# A nanobody against a Hyphomicrobiaceae nucleotidyltransferase domain

The target was a nucleotidyltransferase domain-containing protein from Hyphomicrobiaceae.

Target sequence: MQRADVMHLIKKLEPSIRALGASSVYLFGSTARDEASESSDVDILVDRAAPERLGFPEFFELEELLETALGVDIDLVTREALHPVLKAEIEQTAIRVL

Starting nanobody sequence: QVQLVESGGGLVQPGGSLRLSCVASGFTLSGYSVNWFRQAPGKEREFVAGVRRTGDITYYADSVKGRFTVSRDDAKNTVYLQMNSLKPEDTGVYYCKRYLVSLGGPLWGQGTQVTVSS

A model of the two together, with the target as the first chain:
């Protein structure tokens, strides 16, 4: 799936994504570089709207929402869950969608 | 008609057990995460336990860890909440919930009352 298609689908879901407690959504990895195949996982970074938002139930509901809309598996992570060694690189190269 | 229906609530003494069921009608639960919430009188609805769409991950509020177990049986279109070692603080109406893409929002059951009292 191409980056532009992924971004379009995610943008259509903005109200639902925010209702689940996310404020910002980014692409990283092969999809962000537009190097993904049609069956590739999509790497998605999400920020919480507030520290207490997007707990476990909302996080897994958001994962389901995105996987259903995109039709492929995703790797959904929050900013605080990024490995410290890779965090700076991901934050510098991620493509903002929302 | 699309709905979730909870059952299995009742009156039980402290230390007792109940098993709640959440049955989906009008759609298939397979491939969807399901979460249990509860609401005590005068309080906000709070998360209790959930099971990921694939069933491989379950997770719990700290207040119920080690006492409650969530499970799914997709062949029966049902999610269960096994509640052991019940306490008066567990009293409330228990709801199952999932996010339903076709509705653009959450689908809640009507709830089942659990009362833990001597």
């Amino acid at each position: 799936m191409q980056r532009a298609d992924v971004m379009h689908l995610i943008k259509k879901l903005e109200p639902s994504i925010r209702a689940l407690g996310a404020s910002s959504v980014y692409l990283f990895g092969s999809t962000a570089r537009d190097e993904a195949s049609e069956s590739s996982d999509v790497d998605i970074l999400v920020d919480r709207a507030a520290p207490e938002r997007l707990g476990f139930p909302e996080f897994f509901e958001l994962e389901e929402l995105l996987e259903t809309a995109l039709g492929v598996d995703i790797d959904l992570v929050t900013r605080e869950a990024l490995h410290p060694v890779l965090k700076a690189e991901i934050e510098q190269t991620a493509i903002r969608v929302l | 008609q699309v709905q979730l229906v909870e059952s299995g609530g009742g009156l039980v003494q402290p230390g007792g057990s109940l098993r709640l069921s959440c049955v989906a009608s009008g759609f298939t639960l397979s491939g969807y995460s399901v979460n249990w919430f509860r609401q005590a009188p005068g309080k906000e609805r709070e998360f209790v336990a959930g099971v990921r769409r694939t069933g491989d991950i379950t997770y719990y509020a700290d207040s119920v860890k080690g006492r409650f177990t969530v499970s799914r049986d997709d062949a029966k279109n049902t999610v269960y909440l096994q509640m052991n070692s019940l306490k008066p603080e567990d009293t409330g109406v228990y709801y199952c919930k999932r996010y339903l893409v076709s509705l653009g929002g959450p689908l809640w059951g009507q709830g089942t009352q659990v009362t833990v009292s001597s």

All structures and outcomes here were predicted computationally, and none was tested by experiment.

## CDR3 and CDR2 against the target's helices

The first candidate carried Y99L in the binder's CDR3 (numbering is sequential along each chain). It ranked worse than the starting design, which served as the reference, meaning the best design so far. Y99 had hydrogen-bonded to target S16 and rested against L20 and E61, whereas the leucine variant could not be placed reliably on the target. Leucine is hydrophobic too, so the site may have needed the reach and flat face of an aromatic ring.

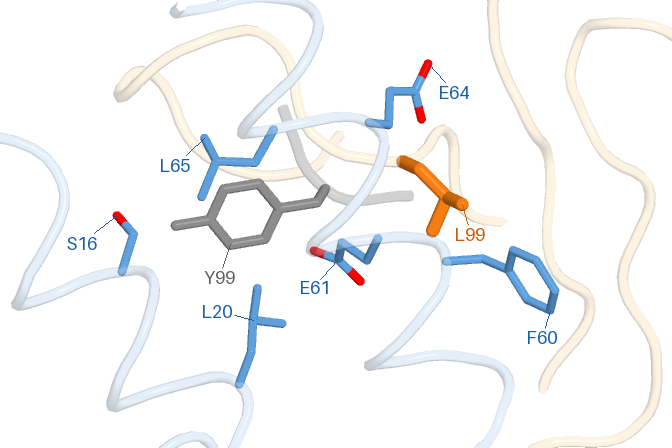
Y99L, with the old side chain in gray, the new one in orange and target residues, including S16, L20 and E61, in blue. Dashes in these pictures mark polar contacts in a single prediction; a bond that most other predictions lack is treated as absent in the text.

Combining R52E and I57K in CDR2 reduced predicted binding. Both original side chains had lain against target F60, and R52 had formed a salt bridge with E63. No dependable binding arrangement emerged for this candidate. A glutamate facing E63 would be expected to repel it, although that effect could not be separated from I57K.

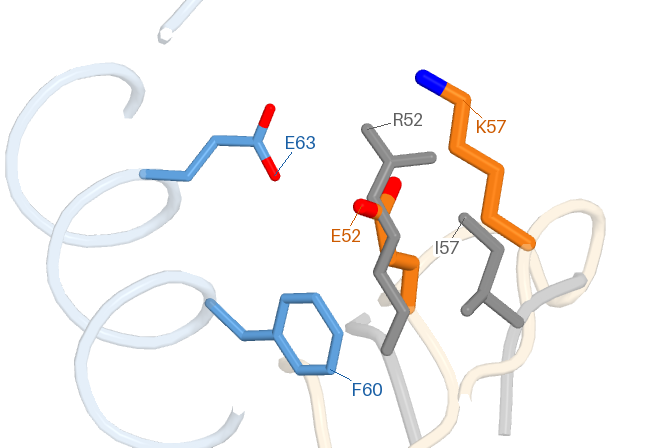
Binder mutations R52E and I57K beside target F60 and E63.

With R53L in CDR2 and R98Y in CDR3, predicted affinity fell. R53 had paired with target E67 and R98 with target E64, and without them the binder's position was uncertain. Both mutations removed positive charge opposite an acidic helix, a plausible cost whose division between them was unknown.

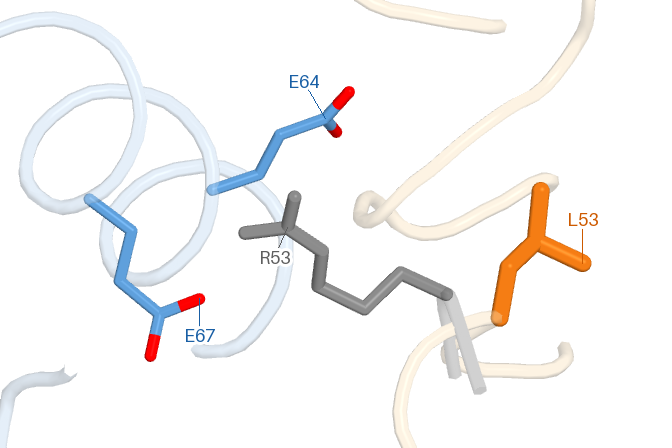
R53L near target E64 and E67, with the variant overlaid on the reference pose.

R53Y alone also ranked worse than the starting design. Tyrosine can donate a hydrogen bond but cannot replace arginine's salt bridge to target E67, and no convincing complex was modelled. This suggested that the charge at position 53 mattered in its own right.

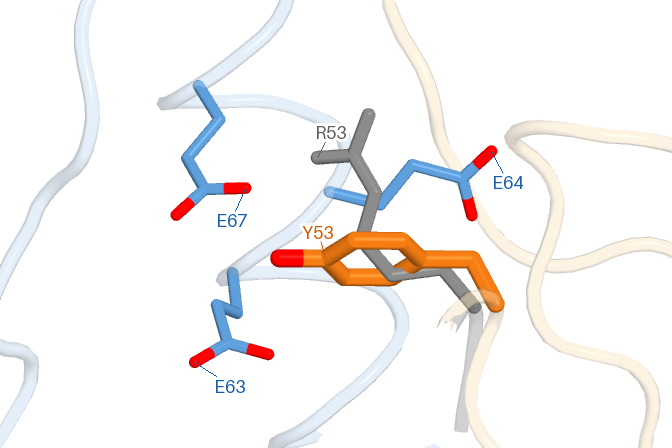
R53Y superimposed on the reference pose, with target E63, E64 and E67.

## CDR1 and the neighboring loops

The next candidate joined Y32K in CDR1 with Y99F in CDR3, and predicted binding was far stronger. Y32 had packed against target E64, which K32 only grazed. F99 gave up the hydrogen bond to target S16 and nestled against S16, A19 and L20, while its backbone hydrogen-bonded to E61. Elsewhere, binder N35 lost its hydrogen bond to E61, and binder I57 its contact with F60.

Phenylalanine may have suited the nonpolar A19 and L20, and lysine may have complemented the acidic surface even without a salt bridge. Neither could be credited alone. Both mutations were carried forward in the new reference.

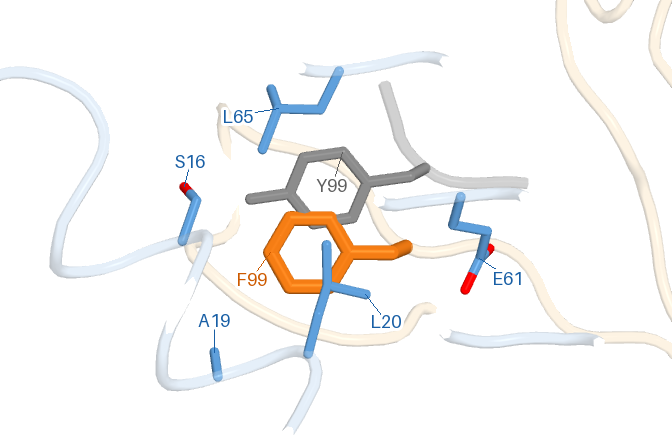
Y99F among target S16, A19, L20, E61 and L65.

Against this reference, the CDR1 pair K32R and N35F ranked far worse. R32 brushed target E61, L65 and T68 as well as E64. N35 had touched only P57 of the target, while F35 also reached F60 and E61. New salt bridges linked binder R52 to E64 and binder K97 to E58, but the binder's R98 lost its bridge to E64, R53 its packing on E64, and F99 its contact with A19. The larger side chains appeared to gain contacts at the expense of more useful ones.

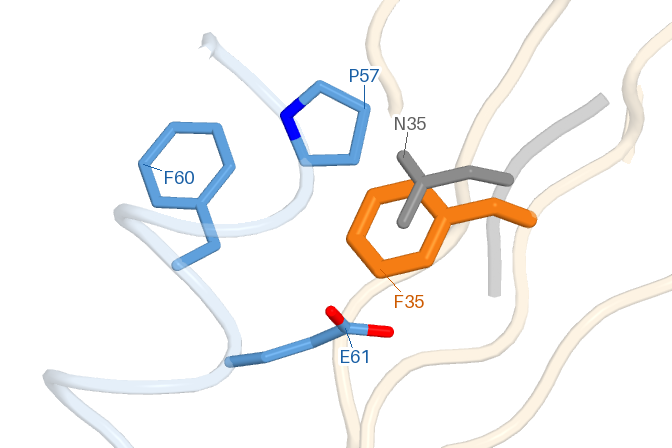
N35F facing target P57, F60 and E61.

R52I in CDR2 was predicted to diminish binding greatly. Arginine had done two jobs, lying against target F60 and pairing with E63. Isoleucine is short, branched and unable to bond to a carboxylate, which may explain why this candidate had no well-defined placement.

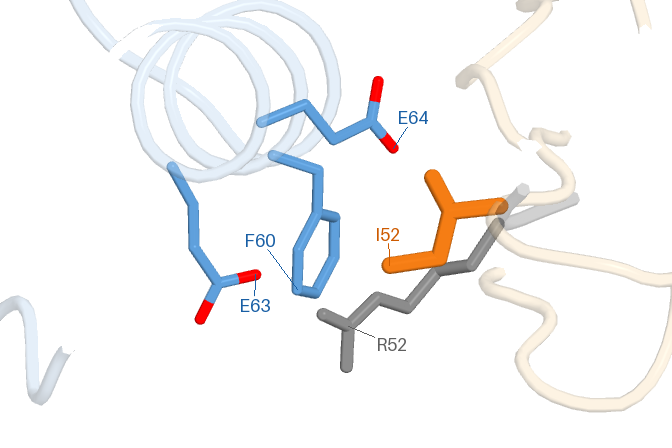
R52I laid onto the reference pose near target F60, E63 and E64.

Tried by itself, K32R weakened predicted binding. Where lysine had skimmed target E64, arginine skimmed E64 and L65. Binder R53 gained a backbone hydrogen bond to E64, but binder R98 again lost its salt bridge to that residue. Since both R32 candidates shared this loss, the bulkier guanidinium group may have disturbed the pairing next to it.

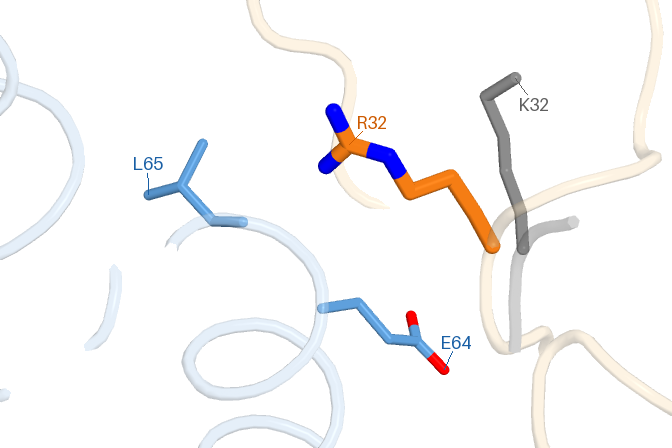
K32R alongside target E64 and L65.

## CDR2 and the target's phenylalanines

Predicted affinity fell steeply with R52M. Methionine is long and flexible and could in principle imitate arginine's packing on target F60, but it offers E63 neither a charge nor a hydrogen bond donor. As with isoleucine, the complex could not be modelled with confidence, suggesting that hydrophobic character alone was insufficient here.

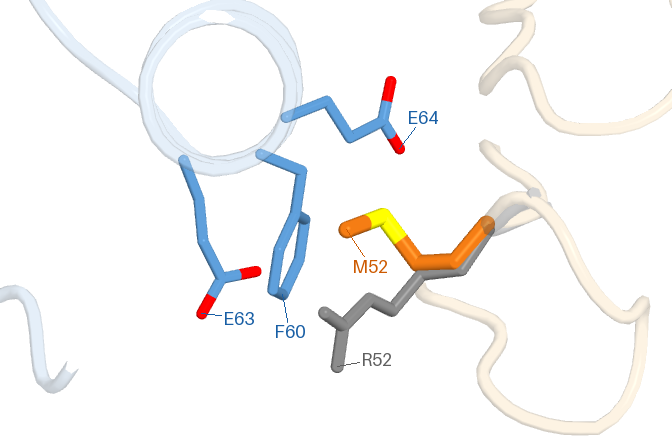
R52M with target F60, E63 and E64, shown on the reference pose.

The candidate bearing Y59I in CDR2 ranked far worse. Y59 had rested against target F56 and F60 in a small aromatic cluster, and the isoleucine variant found no reliable docking position. A shorter aliphatic side chain probably could not span both rings.

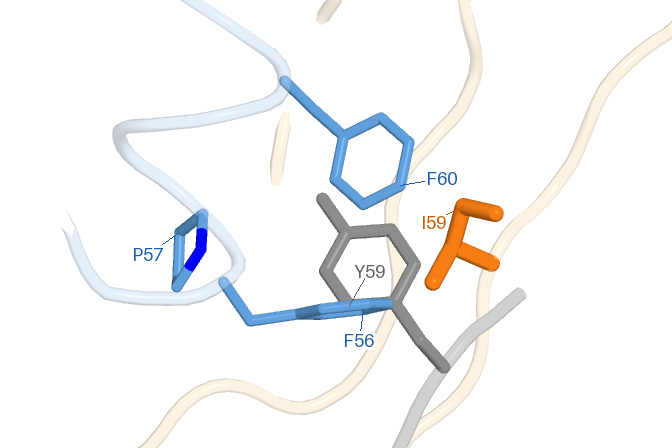
Y59I opposite target F56, P57 and F60.

Y59S likewise left predicted binding much weaker. Small, polar serine removed nearly all the surface that had met target F56 and F60, and the binder's orientation was again unresolved. Together, the two substitutions pointed to a need for the ring at position 59.

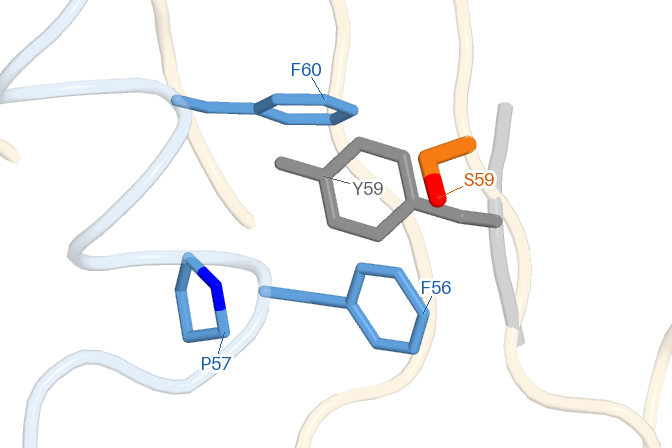
Y59S next to target F56, P57 and F60.

## CDR3 and the acidic helix

R98K in CDR3 was predicted to boost binding. R98 had packed against target E61 and formed salt bridges with E61 and E64, and K98 kept the bridges without the packing. Around it, binder K32 settled against E64, binder Y59 reached P57 and binder F99 reached L65. Binder S33 lost a hydrogen bond to E64, though its backbone bond remained.

Lysine's compact charged tip may have let neighboring residues sit closer while preserving the attraction to the glutamates. This candidate became the reference, carrying Y32K, R98K and Y99F.

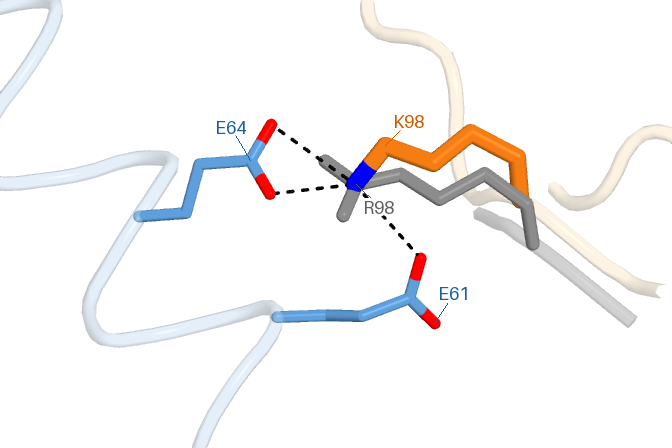
R98K with target E61 and E64.

When K32Q was paired with F99Y, predicted binding was sharply reduced. Q32 made only glancing contact with target E64, where K32 had packed. Y99 recovered the hydrogen bond to target S16 but lost L65, while binder K98 lost its bridge to E61 and binder Y59 its contact with P57. The lost charge, the added hydroxyl or both could have been responsible, and the regained hydrogen bond evidently did not compensate.

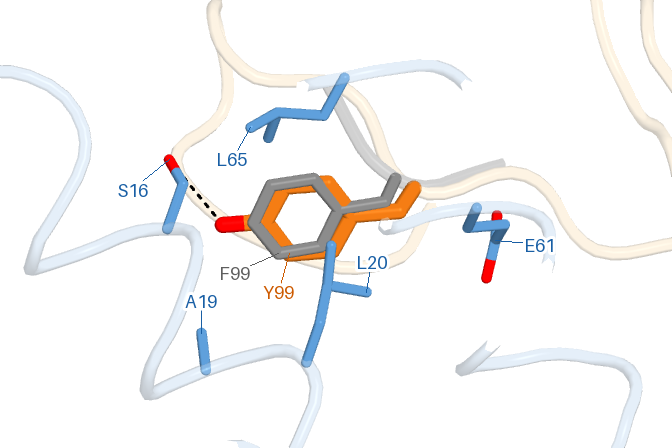
F99Y amid target S16, A19, L20, E61 and L65.

R52Y together with K98R ranked worse than the reference. Y52 still lay against target F60 and replaced the salt bridge to E63 with a hydrogen bond. R98 bridged E61 and E64, but binder K32 no longer packed on E64, nor binder F99 on L65.

Because K98R undid the previous gain, it might account for the decline by itself. Unlike the earlier candidates mutated at position 52, this one retained a defined complex, perhaps because tyrosine could both pack and donate a hydrogen bond.

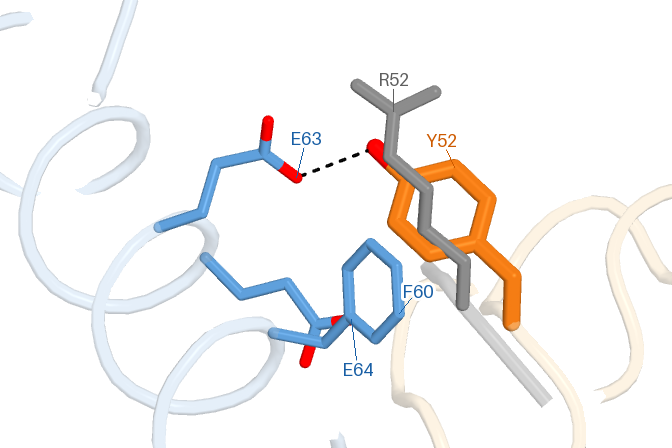
R52Y beside target F60, E63 and E64.

## The aromatic patch and its surroundings

Y59W lowered predicted affinity by a large margin. Tyrosine had contacted target F56, P57 and F60, whereas tryptophan kept only the phenylalanines, and binder R53 stopped packing against E64. Aromatic character was therefore not sufficient. With smaller and larger replacements all disfavored, the site seemed to select for tyrosine's particular shape, and possibly its hydroxyl.

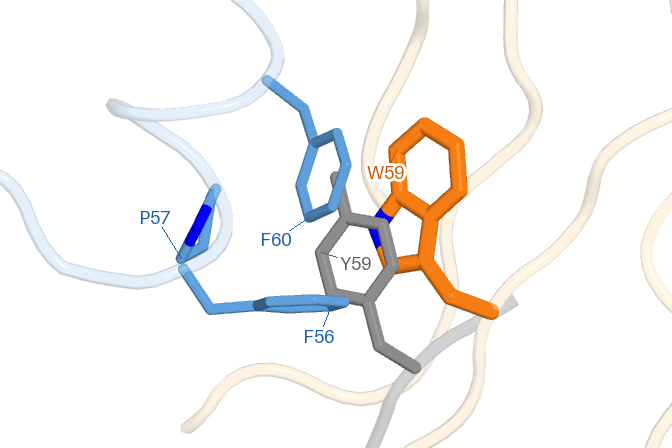
Y59W against target F56, P57 and F60.

A candidate with T58A in CDR2 and K98R in CDR3 ranked far worse. Neither threonine nor alanine at position 58 touched the target consistently. R98 bridged target E64 but not E61, and the binder's K32, Y59 and F99 lost their packing on E64, P57 and L65, respectively. The decline exceeded what reversing R98K alone would suggest. T58 may have supported the shape of its loop, but it had no direct contacts to explain the difference.

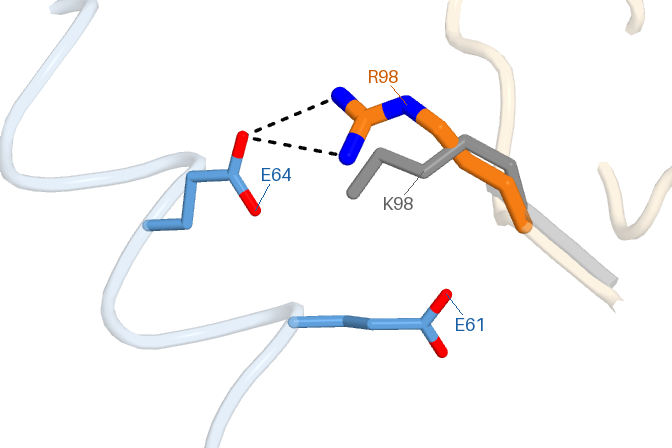
K98R facing target E61 and E64.

Predicted binding was also far weaker with S33Y in CDR1 plus Y59W. Y33 preserved the backbone hydrogen bond to target E64 and added packing on F60 and E61, while W59 held only F60. Binder R52 came away from F60, and binder R53 lost both its E64 contact and its salt bridge to E67. The two enlarged side chains may have crowded CDR2. Since Y59W had been very costly alone, the effect of S33Y remained unclear.

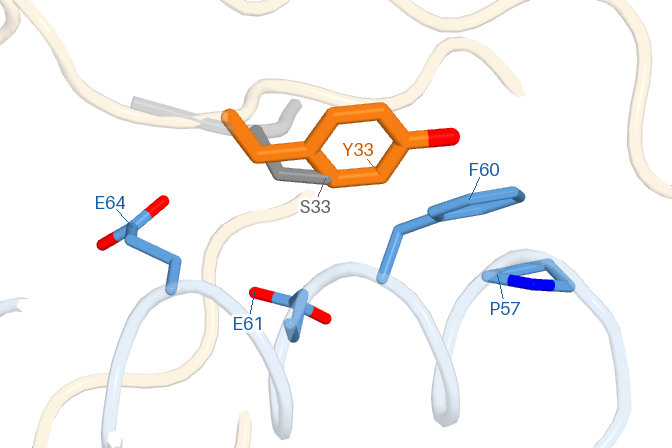
S33Y near target P57, F60, E61 and E64.

Restoring the original CDR3 through K98R and F99Y was predicted to diminish binding substantially. R98 packed on target E61 but formed a salt bridge only with E64, and Y99 again traded contact with L65 for a hydrogen bond to S16. Binder V101 also lost L65, and binder K32 its packing on E64. Both F99Y candidates thus loosened the contact with L65, consistent with a preference for phenylalanine, though that mutation was never tested alone.

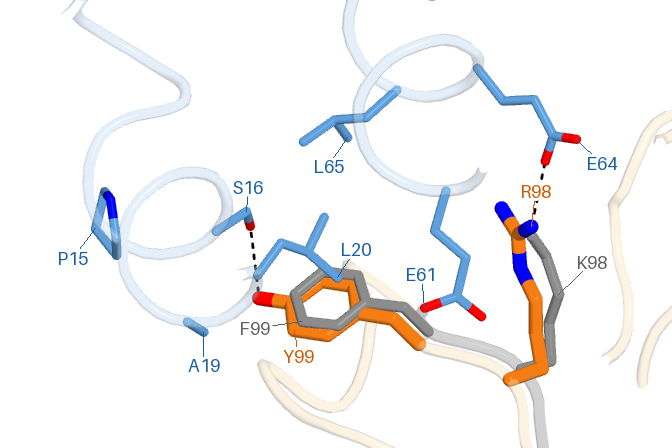
K98R and F99Y with target residues including S16, A19, L20, E61, E64 and L65.

With N35A in CDR1 and R53H in CDR2, predicted affinity fell far below that of the reference. N35 had touched target P57, and R53 had lain along E64 while pairing with E67. The variant yielded no trustworthy arrangement of the two proteins. Histidine is shorter than arginine and mostly uncharged at neutral pH, so it probably could not sustain the salt bridge, although trimming N35 may also have contributed.

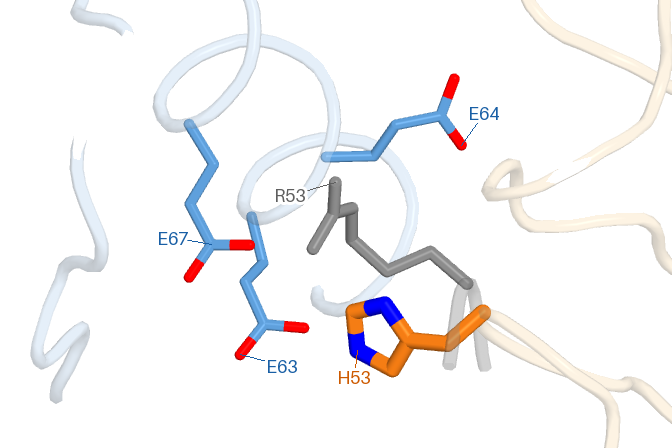
R53H placed on the reference pose, with target E63, E64 and E67.

## The interface as a whole

The best design overall was the reference carrying Y32K, R98K and Y99F. It ranked far better than the starting nanobody, and its interface was predicted with moderate confidence.

Final nanobody sequence: QVQLVESGGGLVQPGGSLRLSCVASGFTLSGKSVNWFRQAPGKEREFVAGVRRTGDITYYADSVKGRFTVSRDDAKNTVYLQMNSLKPEDTGVYYCKKFLVSLGGPLWGQGTQVTVSS

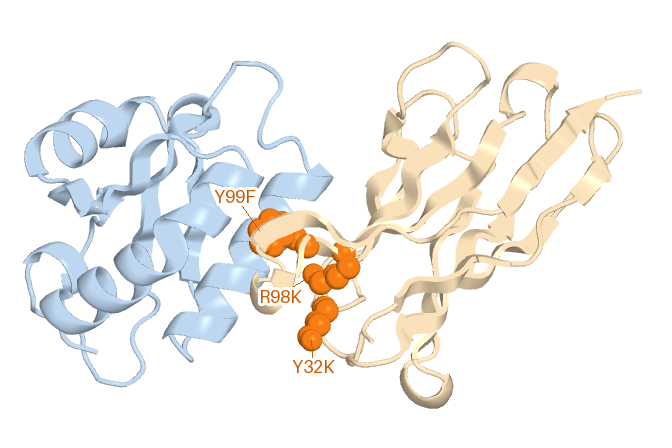
The whole final complex, with the target in pale blue, the binder in pale orange and side chains that differ from the start as orange spheres.

The predictions favored positive charge along the target's acidic helix, with binder R52 at E63, R53 at E67, and K98 at E61 and E64. The shape of the charged group also counted, since lysine ranked better than arginine at binder positions 32 and 98 when each was changed alone.

Beside those charges, the predictions favored closely fitted aromatic rings. Binder Y59 covered target F56, P57 and F60 and outranked every replacement tried. Binder F99 met target S16, A19, L20 and L65, although its advantage over tyrosine was inferred only from paired mutations. The binder's N35 and F47 on P57, V101 on L65 and S33 backbone at E64 completed the interface.

The changes to avoid, on these predictions, were purely hydrophobic side chains at binder position 52, loss of charge at 53, a smaller or larger residue at 59 and loss of the ring at 99. Added bulk at 33 or 35 was suspect on weaker evidence, because it came with other unfavorable mutations. In those candidates, new contacts were accompanied by the loss of an established salt bridge, and predicted binding was much weaker.